The target is Cystatin-B from Neopterygii.

Target sequence: MSMMCGGISAPLDADEDIQKMCDNVKPHAEEKAGKKYDVFTAKTYTTQIVSGTNYFIKIHVGGDDHVHLRVYKKLPCHGGGLELSGMQHSKSLQDPIAYF

Starting minibinder sequence: GELERLLEAMKVIILNQFLAYLRRKKAEGEPPSEEDFRRFAEKLKYLIRKSKEGELFMEAVIEQAKEVFKQAGMSKSQYERFVRLLRQ

Every structure and outcome here comes from computer prediction, and none has been measured.

What happens when the binder changes from Q to V at position 71? Computed binding goes down. In the binder's third helix, Q71 rests against target L12 and hydrogen-bonds to target T47, whereas valine only grazes them. Glutamine's reach and polar tip probably both suit this spot.

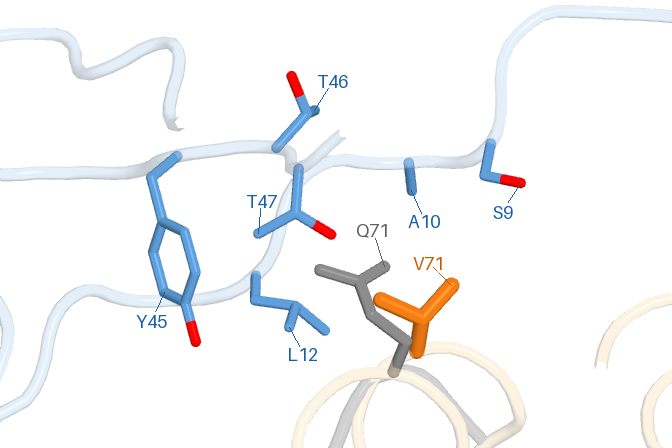
Q to V at position 71 near target L12 and T47, with the old side chain gray, the new one orange and target residues blue. Only one of the repeated predictions is pictured each time, with dashes for its possible hydrogen bonds; the description keeps to bonds found in a majority of the models.

How does the binder fare with E to N at position 8, R to E at 23 and E to W at 53? The step is a predicted loss, with no reliable placement on the target. In the first helix, E8 hydrogen-bonds to target S51 and H78 and touches L75, while R23 bonds to target S9. The binder's loop residue E53 only brushes target C77. Shortening one bonding side chain and reversing another's charge could each hurt, but the effects cannot be separated.

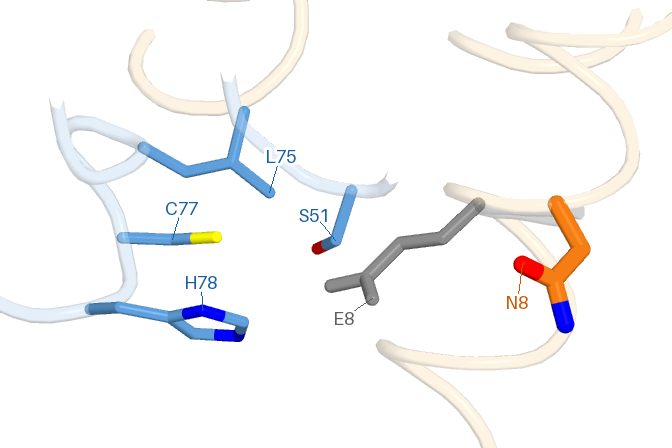
E to N at position 8, overlaid on the earlier pose, near target S51, L75 and H78.

What follows from R to Q at position 23 with Q to W at 71? Predicted affinity is much lower, and the binding arrangement becomes uncertain. Both original residues hydrogen-bond to the target, at S9 and T47 respectively. Glutamine may fall short of the first partner, or tryptophan may be too bulky for the second.

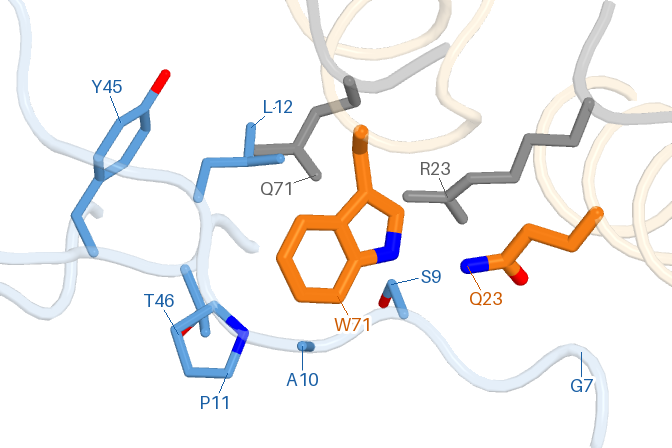
R to Q at position 23 and Q to W at 71, near target S9, L12 and T46.

What about E to L at position 59, K to I at 70 and Q to N at 71? Together they are expected to hurt greatly, and no dependable complex emerges. Binder E59 lies against target P76, and binder K70 forms a salt bridge with target D15. Isoleucine cannot make that bridge, and asparagine has less reach than Q71, though neither can be singled out.

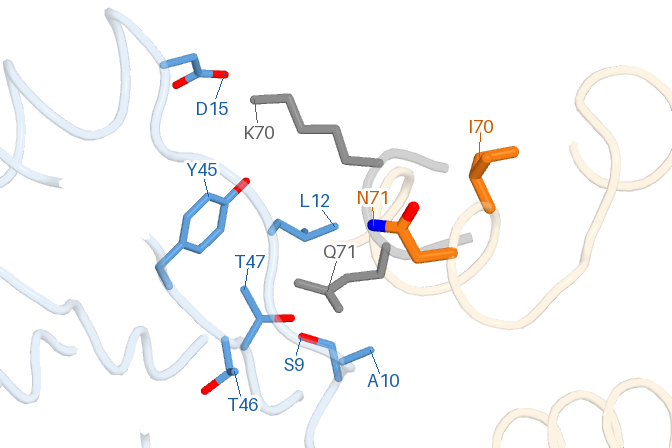
K to I at position 70 and Q to N at 71, near target L12, D15 and T47.

What does Q to I at position 64 do by itself? The modelled interface deteriorates sharply, leaving the binder's position unresolved. From the third helix, Q64 contacts target I49 and hydrogen-bonds to T53 and the backbone of S51 and G52. Isoleucine's side chain cannot form such bonds, so this amide appears to be an anchor.

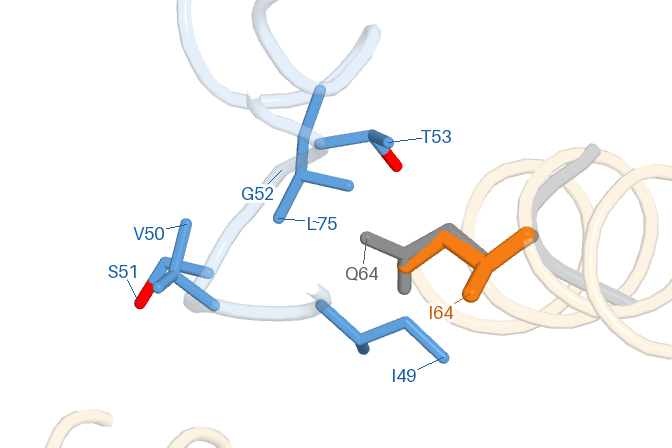
Q to I at position 64, near target I49, S51, G52 and T53.

How does Q to H at position 64 fare alongside K to R at 70? This is a large predicted loss, without a trustworthy bound structure. Arginine keeps the positive charge that faces target D15. Histidine is polar, but its rigid ring may not reproduce glutamine's bonds around target G52. That is plausible, although the paired change leaves the cause open.

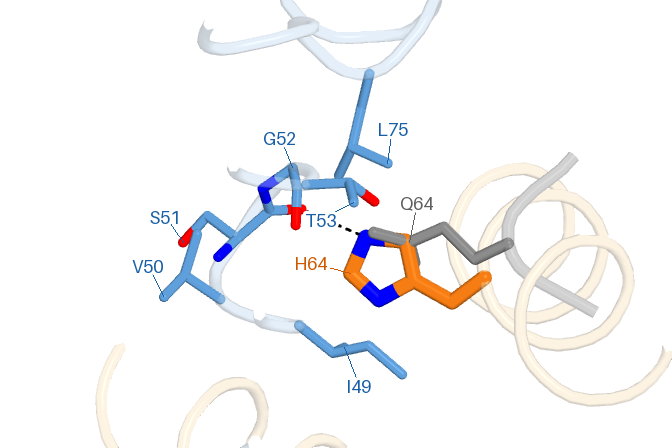
Q to H at position 64, near target S51, G52 and T53.

What comes of L to A at position 56 with K to Q at 70? Computed binding goes far down, and the docking is unclear. Binder L56 covers target P76 and C77, for which alanine offers little nonpolar surface. Glutamine also removes the charge paired with target D15, so either substitution could be responsible.

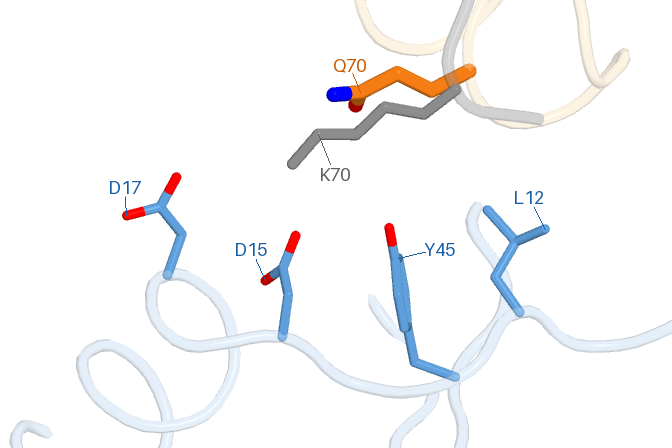
K to Q at position 70, near target L12 and D15.

What is the effect of E to K at position 67? Predicted affinity is far lower, and the model cannot settle on a placement. Binder E67 leans on target Y55 and hydrogen-bonds to it. A long, positively charged side chain may sit poorly against this strand surface, and the lost bond need not be the cause.

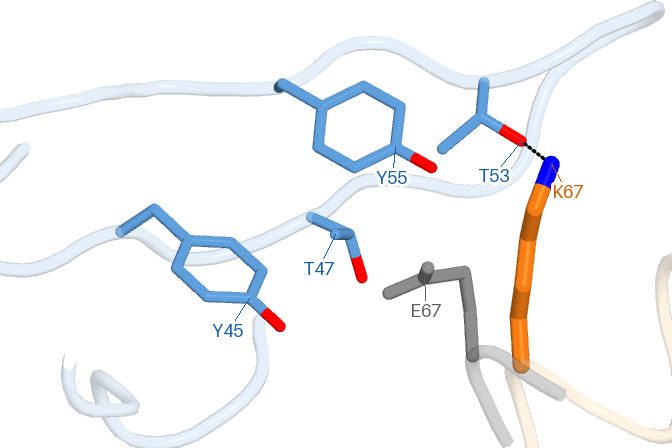
E to K at position 67, near target T47, T53 and Y55.

How does the interface respond to A to L at position 60 and E to M at 63? It deteriorates greatly in the model, with no convincing bound arrangement. The binder's small A60 sits against target P76, while its E63 lightly contacts target K73 and P76. Leucine may crowd the proline, and methionine gives up a negative charge near the lysine.

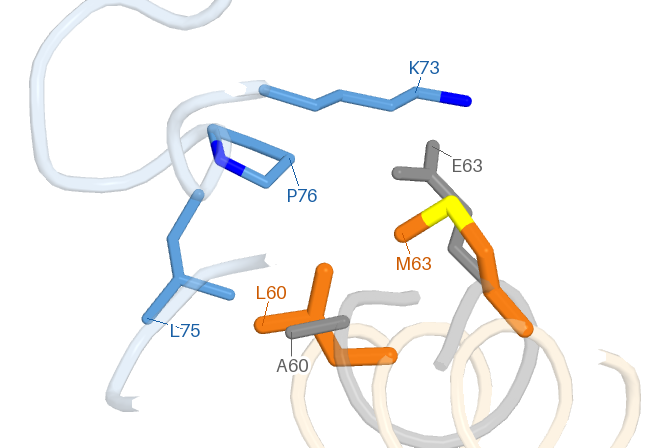
A to L at position 60 and E to M at 63, near target K73, L75 and P76.

What results from K to Q at position 11? Computed binding goes up, and this design becomes the current lead. Binder K11 hydrogen-bonds to the backbone of target S51, whereas Q11 merely skims target L75. Meanwhile, binder Q64 switches a backbone bond from target S51 to V50 and gains contact with L75. The neutral side chain may let this region settle better, though the contacts do not establish why.

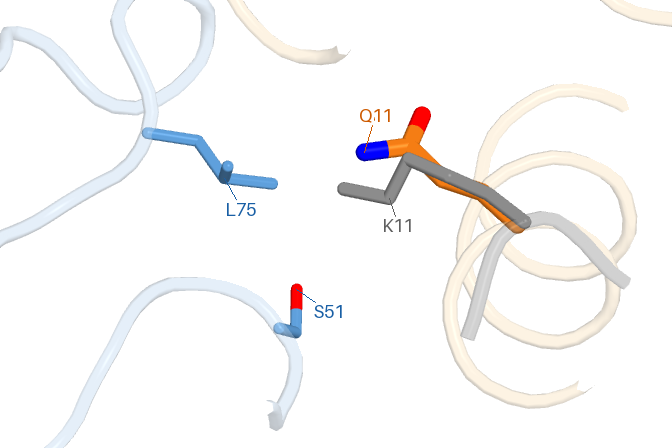
K to Q at position 11, near target S51 and L75.

With Q11 carried forward, what does A to W at position 60 bring? It brings a large predicted loss and an uncertain placement. In the current lead, A60 nestles against target L75 and P76. There is probably too little room between the helix and this loop for a bulky side chain.

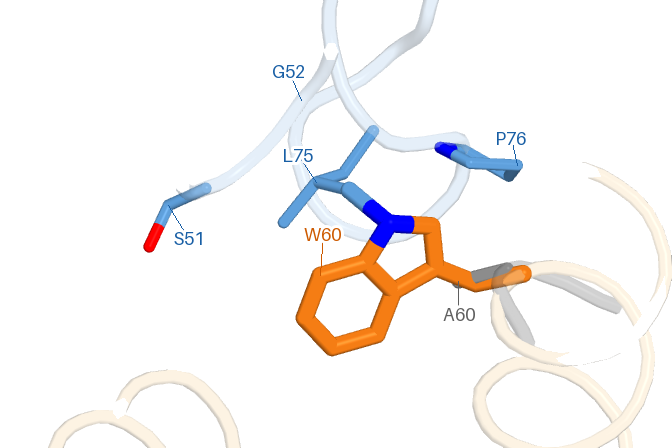
A to W at position 60, near target L75 and P76.

Where do E to V at position 34 and E to L at 67 take the design? Predicted affinity is higher, and both substitutions join the current lead. Position 34, in the second helix, has no lasting target contact in either form. L67 gives up the hydrogen bond to target Y55 but spreads across T47, T53 and Y55, suggesting that this patch favors nonpolar contact, although the substitution is not tested alone. The gain comes even though binder E8 loses its bond to target S51 and binder Q64 loses its links to target V50 and L75.

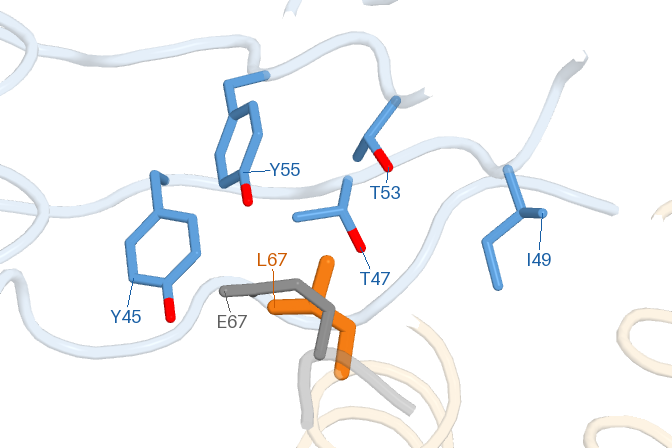
E to L at position 67, near target T47, T53 and Y55.

What happens with L to V at position 15, K to Q at 26 and Q to Y at 71? The combination is expected to hurt badly. Binder V15 still meets target I49, and position 26 stays off the interface. Q71 in the current lead bonds to target S9 and touches L12; tyrosine keeps both and adds contact with T47, including a backbone bond. Binder L56 gains target P76, while binder L67 loses target T53. These contacts do not readily explain so large a drop.

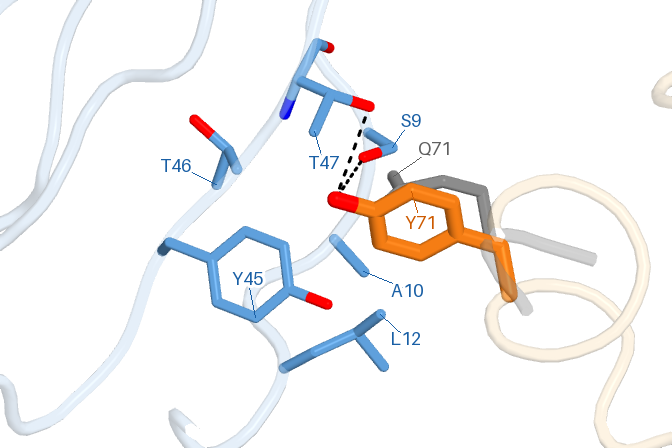
Q to Y at position 71, near target S9, L12 and T47.

What difference does L to M at position 6 make? Computed binding is essentially unchanged, and the current lead stands. Neither side chain engages the target consistently, which fits a neutral exchange of similar nonpolar residues.

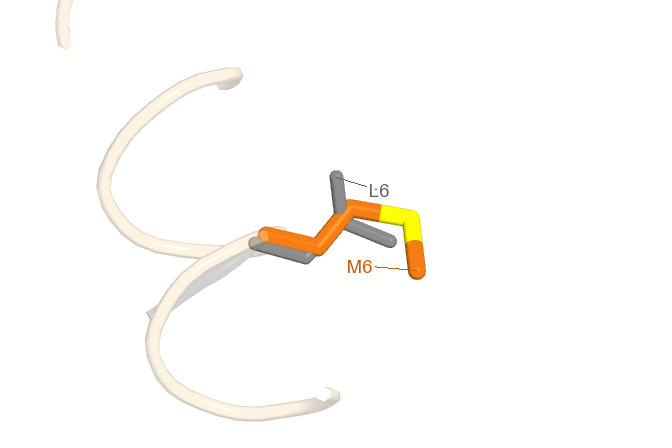
L to M at position 6, with no target residue close enough to draw.

How do M to E at position 10, A to G at 60 and V to I at 61 play out? The modelled interface improves, and all three enter the current lead. Positions 10 and 61 make no regular target contact before or after. Glycine only brushes target L75 and P76, while binder E53 gains contact with target C77 and binder L56 with P76. Removing alanine's methyl group may let the loop approach more closely, but the other substitutions could contribute through the binder's own fold.

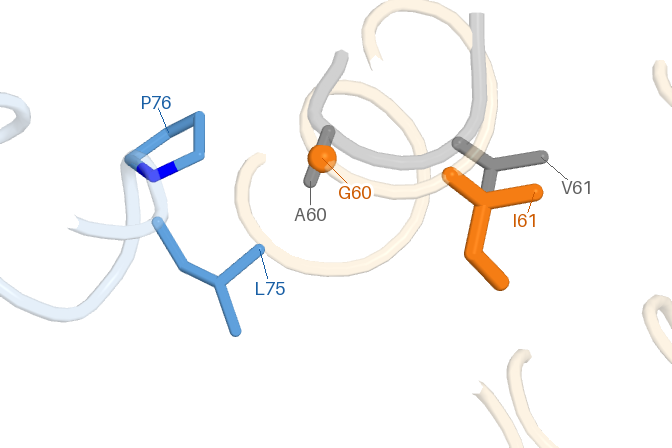
A to G at position 60 and V to I at 61, near target L75 and P76.

What does Q to E at position 17 change? Predicted affinity stays about level, so the substitution is not kept. This first-helix position holds no persistent contact with the target either way, and the added charge seems to matter little.

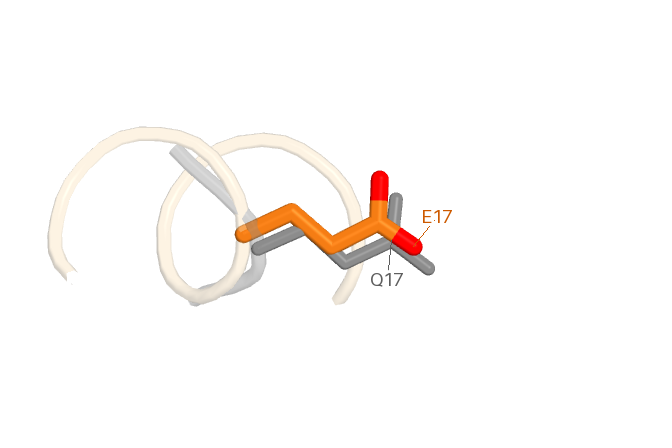
Q to E at position 17, with no target residue close enough to draw.

The best design overall carries E10, Q11, V34, G60, I61 and L67. Its interface is confidently modelled, and its predicted binding is far better than that of the starting design.

Final sequence: GELERLLEAEQVIILNQFLAYLRRKKAEGEPPSVEDFRRFAEKLKYLIRKSKEGELFMEGIIEQAKLVFKQAGMSKSQYERFVRLLRQ

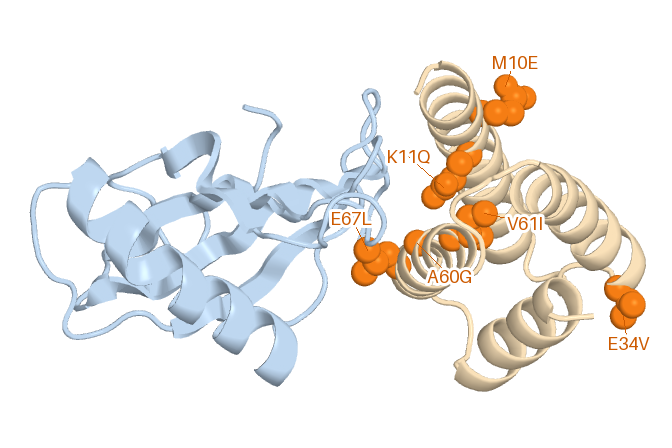
The final complex, with the target pale blue, the binder pale orange and the side chains that differ from the start as orange spheres.

The predictions favor a binder whose third helix carries most of the interface. They favor glutamine at 64, bonding to target T53 and the backbone of V50 and G52, and glutamine at 71, reaching target S9, L12 and T46. Leucine at 67 suits target T47, T53 and Y55, and a very small residue at 60 appears to leave room for the target's L75 to C77 loop. In the first helix, glutamine is preferred to lysine at 11.

Other contacts look worth keeping, although none is tested alone. Binder L56 covers target P76 and C77, and binder V12 and L15 supply nonpolar contact with target V50 and I49. Binder K70 and E63 form salt bridges with target D15 and K73, while binder E8, N16 and R23 hydrogen-bond to target H78, the I49 backbone and S9, respectively. The predictions argue against bulk at 60, lysine at 67, and replacing either glutamine at 64 or 71, especially with a branched nonpolar residue.